# Reading an antibody interface with SdhE

The target is the bacterial FAD assembly factor SdhE: MKINKKQMLRKLFWDRNIDTGYMLSLLEGKPELIPGDKIDLYRRFLNSCDWYTLLNLFSVDILKDEILDEKVISRLFPKELREKYRYAKKILSE

The starting binder is an antibody Fv: VH: EVQLVESGPALVKPTQTLTLTCSFSGFSLDTSDVGVSWIRQPPGKALEWLALITYIIGEDYITYSSSLKTRLTISKDTSKSQVVLTMTNMDPVDTATYYCARDPLYGSGFHFDLDLWGRGTLVTVSS VL: QPVLTQPPSASGTPGQRVTISCSGSSSDLFDDSVSWYQQVPGTAPKLLIYGDSRRASGVPDRFSGSKSATSASLAISGLQSEDEADYYCAAPDYVEDEPWVFGGGTKLTVL

Structure prediction before any mutation:
């Protein structure tokens, strides 16, 4: 099943009115309006999407190198979740 | 409509165990990326966070205030839409209004926030 | 515990702009987002600002937030009598694995 990034962004931000066009632009590499917005967006994906969904949305290289970066993982709560994703990155790197 | 209501005893004697219940509606702790935090406020003093229970991608995660963690237990009963906080060995310094609040800690991805609070319940610890 | 320091009080007259500061005992406290809560006496706190500068639903645009590396600021322009309340900043502490550390609070009086 194909996963639409725009529909997923609406689901991820169920608690806020958000500009999905802006969020999509961040995923496409366009500049942030507020520093840290891209890291925060990646944190939201890691908090809300199961592993299968993440692998459907992102290439392994993007997931390994951009999303599962320490700048993102270190800002997850609780520490068990941080260790879980550190392990996932290790597995993707093998 | 999202609501949270705290309940529990108004008076507790020193050394007793406090049990507080947060009854909530309008969200779920077994199907969403949201949790419940407990926060207390001694009379005339600042807010102090106590504990969080949250549900993240099929698993429950629990975090306690580092200074109080040996005295605290948080749990949920999703069938009753309740979260329960237990605090052991109460002392007069623990006299405070106790709040539960909705904690979409990971809900937005941009920040940590307590976006909806109960009205609070005053617990007095006195001999 | 890391401490978020706020002035204990602030005051202004209707129509003025007032600011309330929040400074951290460690720069690590401000690596992530700061929130602001309003507490009217006798009531529960209410989320005012999240993500350093974003207003919660229903919060008037005269409330604004900003942050630097070591401090955060809440500004209230066009001060009104109903703004008289206690104001708390909050931030996560990833070292202690605590999602919320609160400041000491600032009592705002509207003259």
């Amino acid at each position: 099943m194909k996963i639409n990034k725009k529909q997923m962004l609406r689901k991820l931000f169920w608690d806020r009115n958000i500009d999905t066009g802006y969020m999509l632009s961040l995923l496409e590499g366009k500049p942030e309006l507020i520093p840290g917005d891209k890291i925060d967006l990646y944190r939201r994906f890691l908090n809300s999407c199961d592993w299968y969904t993440l692998l459907n949305l992102f290439s392994v290289d993007i997931l390994k190198d951009e999303i599962l970066d320490e700048k993102v993982i270190s800002r997850l709560f609780p520490k068990e979740l941080r260790e879980k994703y550190r392990y996932a990155k290790k597995i993707l790197s093998e | 409509e999202v609501q949270l209501v705290e309940s529990g005893p108004a008076l507790v004697k020193p050394t007793q165990t406090l049990t507080l219940t947060c009854s909530f509606s309008g969200f779920s702790l077994d199907t969403s990326d949201v949790g419940v935090s407990w926060i207390r406020q001694p009379p005339g003093k600042a807010l102090e966070w106590l504990a969080l229970i949250t549900y993240i991608i099929g698993e429950d995660y629990i975090t306690y205030s580092s200074s109080l963690k040996t005295r605290l237990t948080i749990s949920k009963d999703t069938s009753k839409s309740q979260v329960v906080l237990t605090m052991t060995n109460m002392d007069p310094v623990d006299t405070a209004t106790y709040y539960c609040a909705r904690d979409p800690l990971y809900g937005s991805g941009f920040h940590f926030d307590l976006d909806l609070w109960g009205r609070g319940t005053l617990v007095t610890v006195s001999s | 515990q890391p401490v978020l320091t706020q002035p204990p009080s602030a005051s202004g007259t209707p129509g003025q702009r007032v600011t309330i500061s929040c400074s951290g005992s460690s720069s690590d406290l401000f690596d992530d987002s700061v929130s602001w809560y309003q507490q009217v006496p006798g009531t529960a706190p209410k989320l005012l600002i999240y993500g350093d500068s974003r207003r919660a639903s229903g919060v008037p645009d005269r409330f604004s937030g900003s942050k630097s590396a070591t401090s955060a600021s809440l500004a209230i322009s066009g001060l009104q009598s109903e703004d008289e309340a206690d104001y708390y900043c909050a931030a996560p502490d990833y070292v202690e694995d605590e999602p919320w550390v609160f400041g000491g609070g600032t009592k705002l009086t509207v003259l």

The site on SdhE takes in the loop from F13 to I18, a stretch from D37 to D50 and another from S74 to Y85. It mixes exposed arginines and lysines with acidic and hydrophobic residues.

Binder residues are marked HC (heavy chain) or LC (light chain), and unmarked residues belong to the target. Numbering runs sequentially along each chain. Every structure and outcome here is computed, and none rests on a measurement. Each design mutates the incumbent, the best design so far, and is compared with it.

## Around target R16 and F77

Design 1. What happens with HC F112L in CDR-H3 and LC P92T in CDR-L3?

Result: This design is expected to be a stronger binder and becomes the incumbent. Neither old residue held a steady contact. LC T92 now packs against F77, HC L112 grazes R16, and HC F110 gains a backbone hydrogen bond to R16. Covering the F77 ring plausibly helps, but either mutation could be responsible.

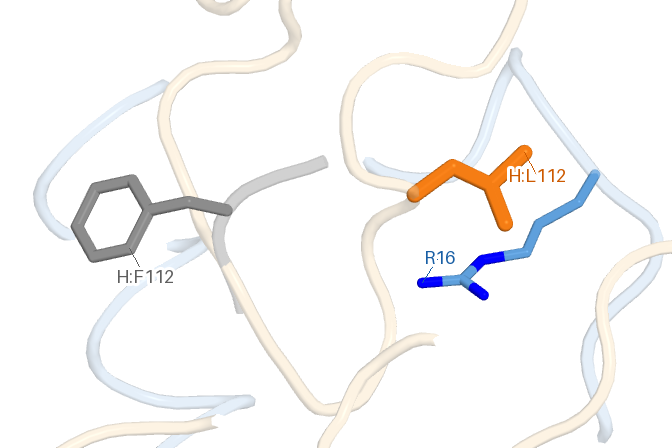
HC F112L near R16, with the old binder overlaid on the new pose, the old side chain gray, the new one orange and target residues blue. Only one of the repeated predictions is pictured each time, with dashes for its possible hydrogen bonds; the description keeps to bonds found in a majority of the models.

Design 2. How does HC T54R in CDR-H2 fare alongside the reversal HC L112F?

Result: A stronger binder is expected, and this design takes over, keeping LC T92. The threonine at HC 54 made no lasting contact, whereas the longer arginine hydrogen-bonds to the backbone of F77. HC F112 leaves R16 to rest on F77. These gains appear to outweigh the lost links from HC F110 to R16 and HC H111 to R44.

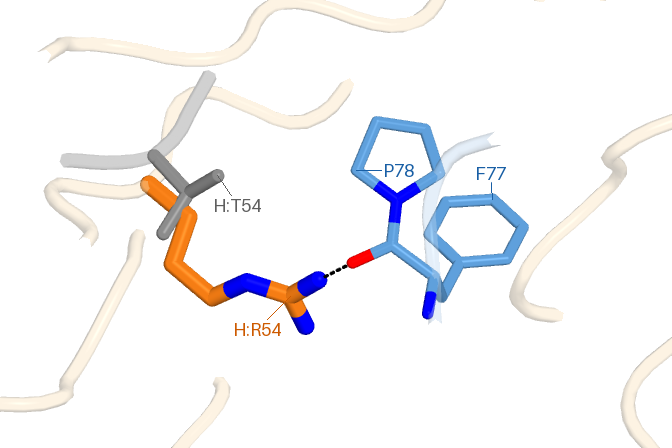
HC T54R beside F77 and P78.

## CDR-H3 and the target surface near D37

Design 3. What follows from HC S108F and HC H111R, both in CDR-H3?

Result: Predicted binding is about the same, so design 2 stays. HC 108 goes from brushing R16 to packing against D37, while HC 111 only skims R43 in either form. HC F112 settles on R16, but HC V34 leaves W14, HC Y106 leaves R44 and HC R54 loses its bond to F77. Gains and losses may cancel.

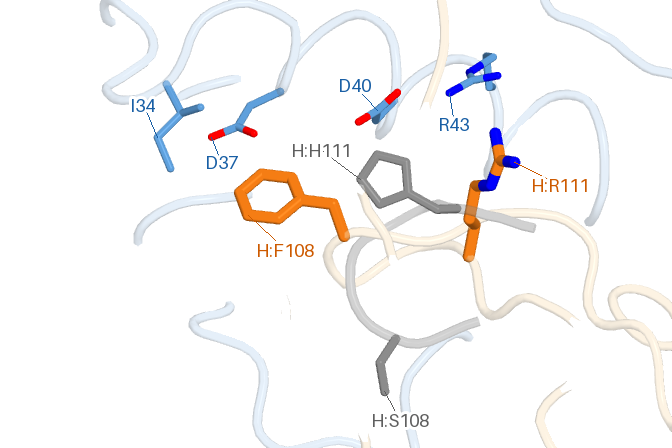
HC S108F and HC H111R with I34, D37, D40 and R43.

Design 4. What about HC S108W with LC R54I in CDR-L2 and LC Y94Q in CDR-L3?

Result: The design is expected to be a far weaker binder. The tryptophan reaches Y22 and M23, but LC 54 gives up its light touch on I34 and D37. LC Y94 had packed on R75 and F77 and bonded through its backbone to R82, and glutamine makes only glancing contacts. The missing ring is a likely cost, though HC V34, HC R54 and HC Y106 also lose contacts.

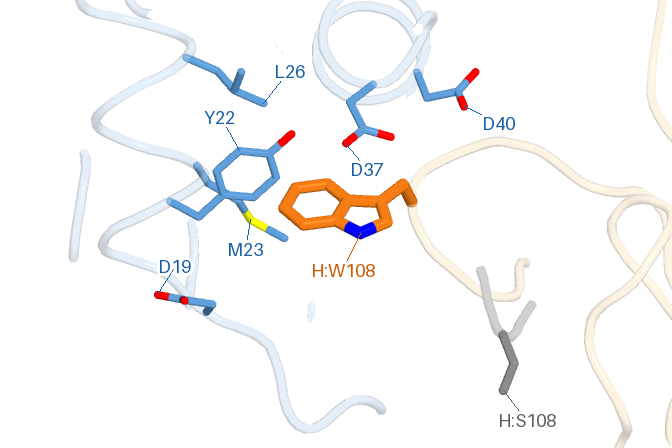
HC S108W near Y22, M23, L26 and D37.

Design 5. How do two phenylalanines, HC Y106F and HC S108F, compare with the incumbent?

Result: Neither a stronger nor a weaker binder is expected, and design 2 remains. HC F108 spreads across Y22, M23, L26 and D37. HC 106 trades its backbone bond to R44 and packing on R44 and N47 for packing on R16. The HC V34 and HC R54 contacts drop out again, so a ring at HC 108 seems to relocate contacts without net benefit.

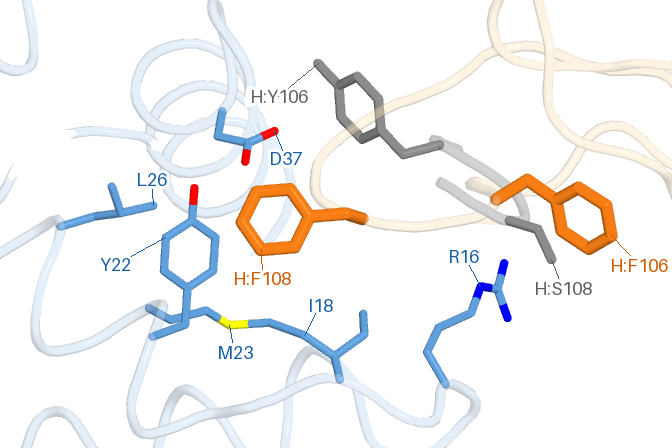
HC Y106F and HC S108F among R16, Y22, M23, L26 and D37.

## CDR-L3 and the target's F77 to R82 stretch

Design 6. What comes of HC I57N in CDR-H2 together with LC D97V in CDR-L3?

Result: The prediction is a much weaker binder. HC I57 had lain along N47 through D50. LC D97 had packed on F77 through K79, hydrogen-bonded to the K79 backbone and formed a salt bridge with R82. Valine cannot supply those polar side-chain bonds, and asparagine is less suited to packing. However, the complex cannot be modelled with confidence, so the new contacts are unknown.

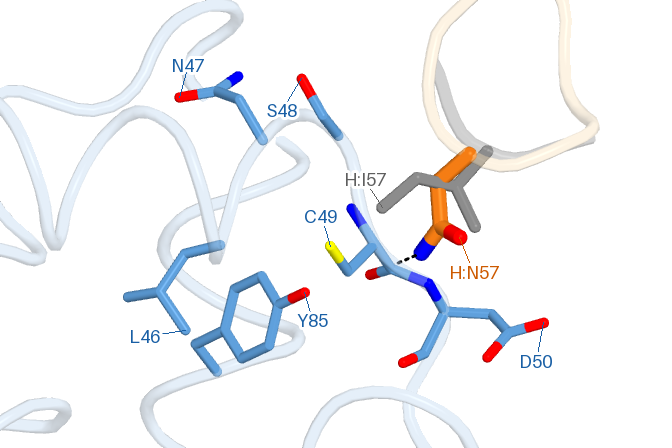
HC I57N with the target stretch from L46 to D50 and Y85.

Design 7. What if LC D97T is paired with HC D115S in CDR-H3?

Result: This one is also expected to bind far more weakly. HC 115 loses its salt bridge to R16. LC T97 still rests on F77 and K79 but lacks the R82 salt bridge and the K79 backbone bond, although LC V95 picks up the latter. Removing two acids that faced arginines probably explains the drop.

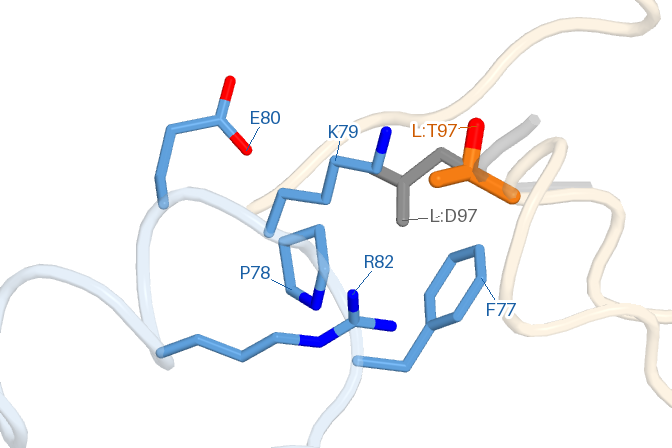
LC D97T beside F77, K79 and R82.

## The loops facing target D40 to N47 and E80

Design 8. What is the effect of HC L105G, HC H111R and, in CDR-L1, LC S33Y?

Result: The combination is expected to be a stronger binder and becomes the incumbent. HC 111, formerly just grazing R43, forms a salt bridge with D15 and packs on R44 despite their like charges. LC 33, previously without steady contact, packs on D40 and hydrogen-bonds to it.

HC 105 gives up packing on N47, while the backbones of HC G107 and HC G109 bond to R43 and D40. The new glycine may let the loop settle closer. HC H111R made no salt bridge in design 3, so its value probably depends on its companions.

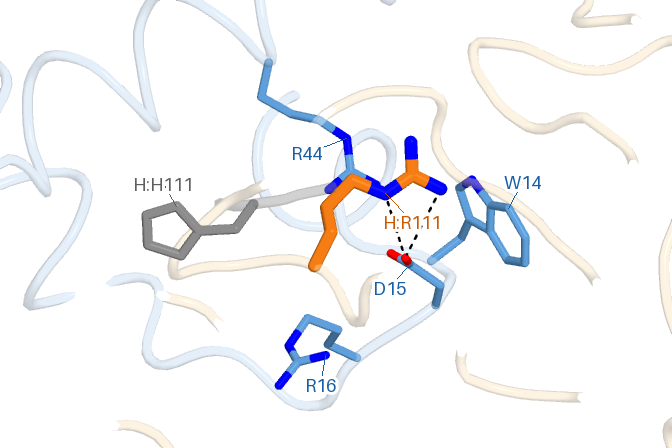
HC H111R with W14, D15, R16 and R44.

Design 9. How does HC S32G in CDR-H1 fare with the charge reversal HC E59K in CDR-H2?

Result: A weaker binder is expected. HC E59 paired with K84 while sitting near the like-charged E80, and lysine simply switches partners to E80. HC 32 loses its faint contacts with W14, N47 and S48, and neighbouring HC D33 lets go of R44 and S48. A looser CDR-H1 may be the greater cost.

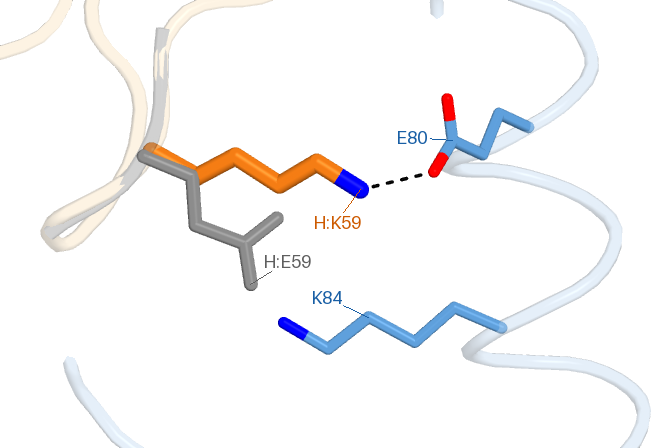
HC E59K with E80 and K84.

Design 10. What do two leucines, HC I56L and HC F112L, do?

Result: They are expected to give a weaker binder. HC I56 packed on N47 and L81, and HC F112 on R16, but the leucines only brush those residues. HC G109 also loses its bond to D40. Shape seems to matter beyond hydrophobicity, although HC F112L was part of the improvement in design 1 and cannot be blamed alone.

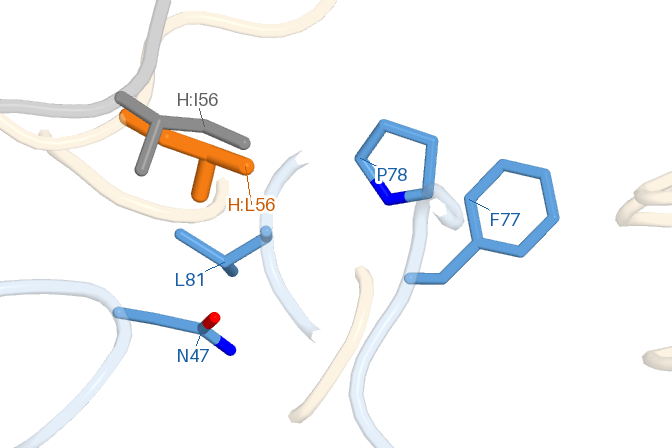
HC I56L near N47, F77, P78 and L81.

Design 11. Where do HC Y61M in CDR-H2, HC F112Q and LC D97I lead?

Result: The expected outcome is a far weaker binder. Methionine keeps P78 but loses the tyrosine's packing on E80 and hydrogen bond to K84. HC Q112 leaves R16 and scarcely reaches D15. LC I97 holds none of the aspartate's contacts, and HC Y106 comes away from R43 and N47. The damage is too widespread to assign to one mutation.

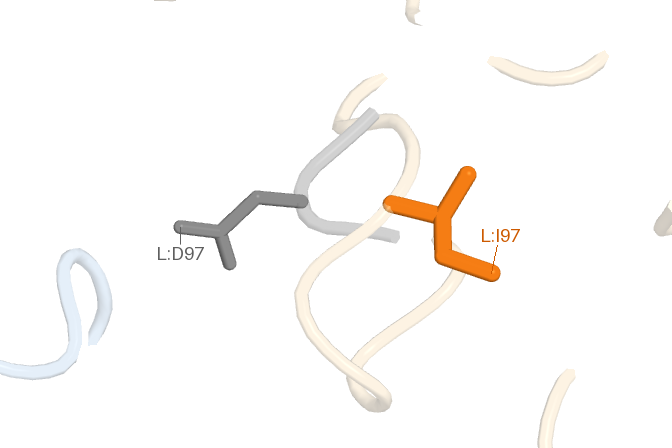
LC D97I, with no target residue close enough to be drawn.

Design 12. What is the outcome of HC R54G, HC I56T and HC Y106D?

Result: Much weaker binding is predicted. Glycine removes the HC R54 hydrogen bonds to N47 and the F77 backbone. HC T56 replaces packing on N47 and L81 with hydrogen bonds to N47, and HC D106 replaces packing on R43 and N47 with a salt bridge to R44. The new polar links apparently cannot repay the loss of larger side chains.

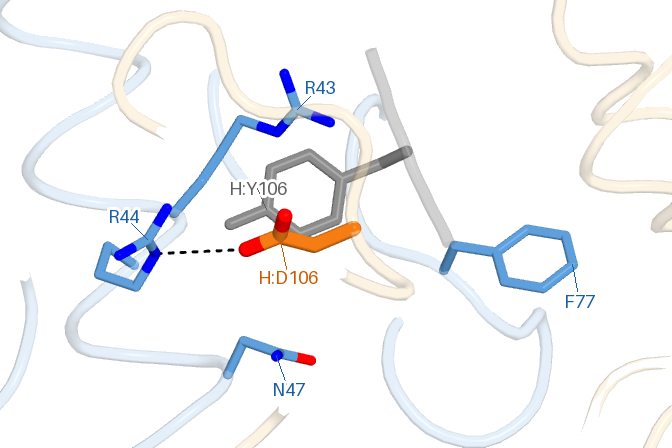
HC Y106D with R43, R44, N47 and F77.

## The target's arginines and their neighbours

Design 13. How does HC G107R combine with LC T92I?

Result: Together they are expected to make a weaker binder. LC 92 packs on F77 as before. HC 107 loses its backbone bond to R43, the arginine merely skirting D15, R16 and R44, and HC F110 slips off I18. A long cation probably fits poorly in this already basic spot.

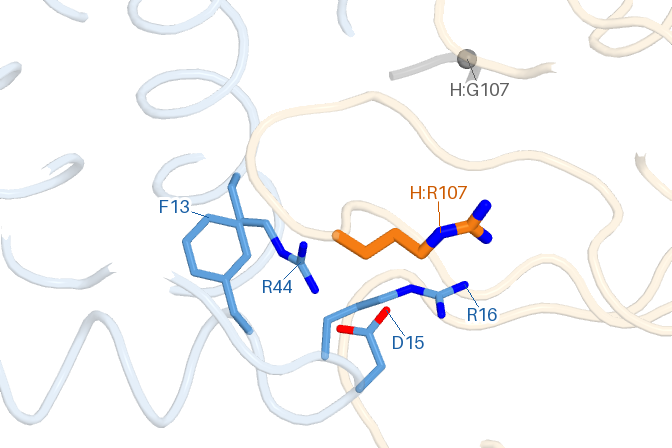
HC G107R near F13, D15, R16 and R44.

Design 14. What happens with LC D31Y and LC D32H in CDR-L1?

Result: A far weaker binder is expected. LC 31 exchanges its backbone bond to R75 for packing there and a hydrogen bond to S74. LC H32 also packs on R75, but its link to R43 falls from a salt bridge to a hydrogen bond. HC D33 loses R44 and S48 too. This basic patch seems to prefer negative charge to added rings.

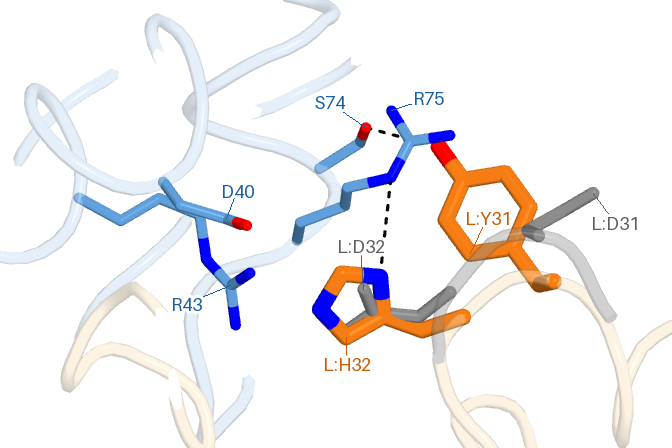
LC D31Y and LC D32H with D40, R43, S74 and R75.

Design 15. What follows from HC D33G, HC Y61F and HC G109D?

Result: This design is expected to be a weaker binder. Glycine at HC 33 forfeits the R44 salt bridge and S48 hydrogen bond. HC F61 adds packing on L81 but has no hydroxyl for K84. The backbone bond from HC 109 moves from D40 to R16, and HC G107 loses R43. Lost polar contacts are the likely cause.

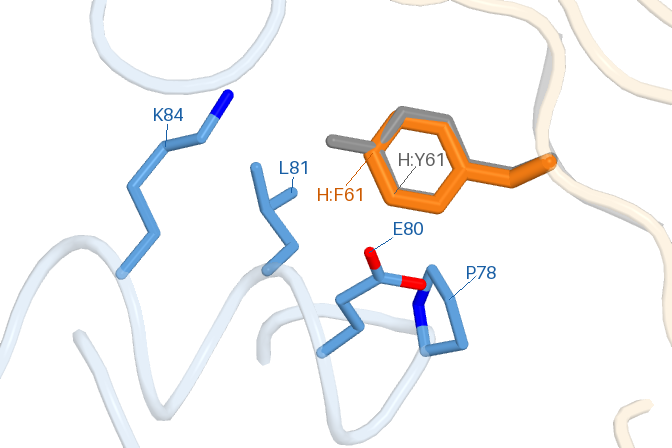
HC Y61F beside P78, E80, L81 and K84.

Design 16. How do HC S32Q and HC R111W fare?

Result: Binding is expected to be weaker. Tryptophan packs on R43, R44 and N47 and avoids the like-charge pairing, but sacrifices the D15 salt bridge. HC Q32 lacks even the serine's light contacts, HC D33 loses S48, and HC R54 loses N47 and F77. The extra packing does not appear to compensate.

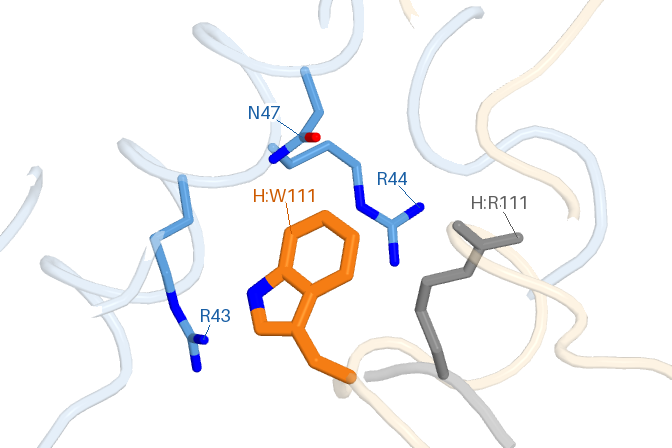
HC R111W with R43, R44 and N47.

Design 17. What about LC R54W and LC Y94M?

Result: The pair is expected to yield a weaker binder. LC 54 swaps its D37 salt bridge for packing on R16. Methionine keeps the R75 packing and backbone bond to R82, but loses the F77 packing and the bond to R75's backbone. LC D32 gains a salt bridge with R75, while HC D33 and HC G107 lose their bonds. As in design 4, both positions change together, so their effects cannot be separated.

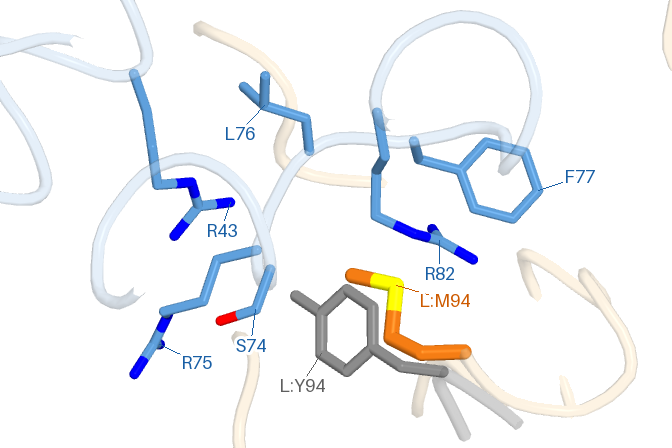
LC Y94M near R43, R75, F77 and R82.

## What SdhE asks of a binder

Design 8 is the best overall, carrying HC T54R, HC L105G, HC H111R, LC S33Y and LC P92T. It is expected to be a far stronger binder than the start, and its interface is modelled with moderate confidence.

Its sequence is: VH: EVQLVESGPALVKPTQTLTLTCSFSGFSLDTSDVGVSWIRQPPGKALEWLALIRYIIGEDYITYSSSLKTRLTISKDTSKSQVVLTMTNMDPVDTATYYCARDPGYGSGFRFDLDLWGRGTLVTVSS VL: QPVLTQPPSASGTPGQRVTISCSGSSSDLFDDYVSWYQQVPGTAPKLLIYGDSRRASGVPDRFSGSKSATSASLAISGLQSEDEADYYCAATDYVEDEPWVFGGGTKLTVL

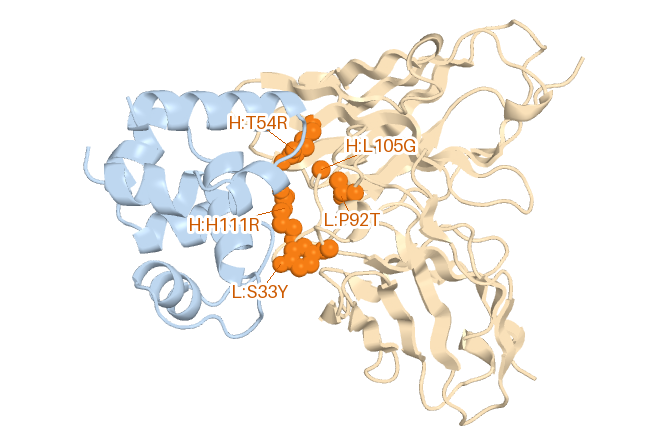
The final complex, with the target pale blue, the binder pale orange and side chains that differ from the start as orange spheres.

Because mutations came in groups, each preference is an inference. The predictions favor acids facing the target's arginines: LC D97 at R82, LC D32 at R43 and HC D33 at R44. Arginines suit HC 111 and LC 54, opposite D15 and D37, and HC 54, which reaches N47 and the F77 backbone.

They also favor close packing around F77 to L81 by LC T92, LC Y94, HC Y61 and HC I56, with HC I57 along N47 to D50. In CDR-H3, HC F110 covers a largely hydrophobic patch including F13, I18, M23 and L41, though no design tests it. Glycines at HC 105, HC 107 and HC 109 accompany backbone bonds to R43 and D40, and LC Y33 adds a further hold on D40.

The predictions argue against removing those acids, shrinking the packing side chains or trading salt bridges for bulk. A ring at HC 108 brings no net predicted gain, and new contacts seem to help only when the rest of the interface largely holds.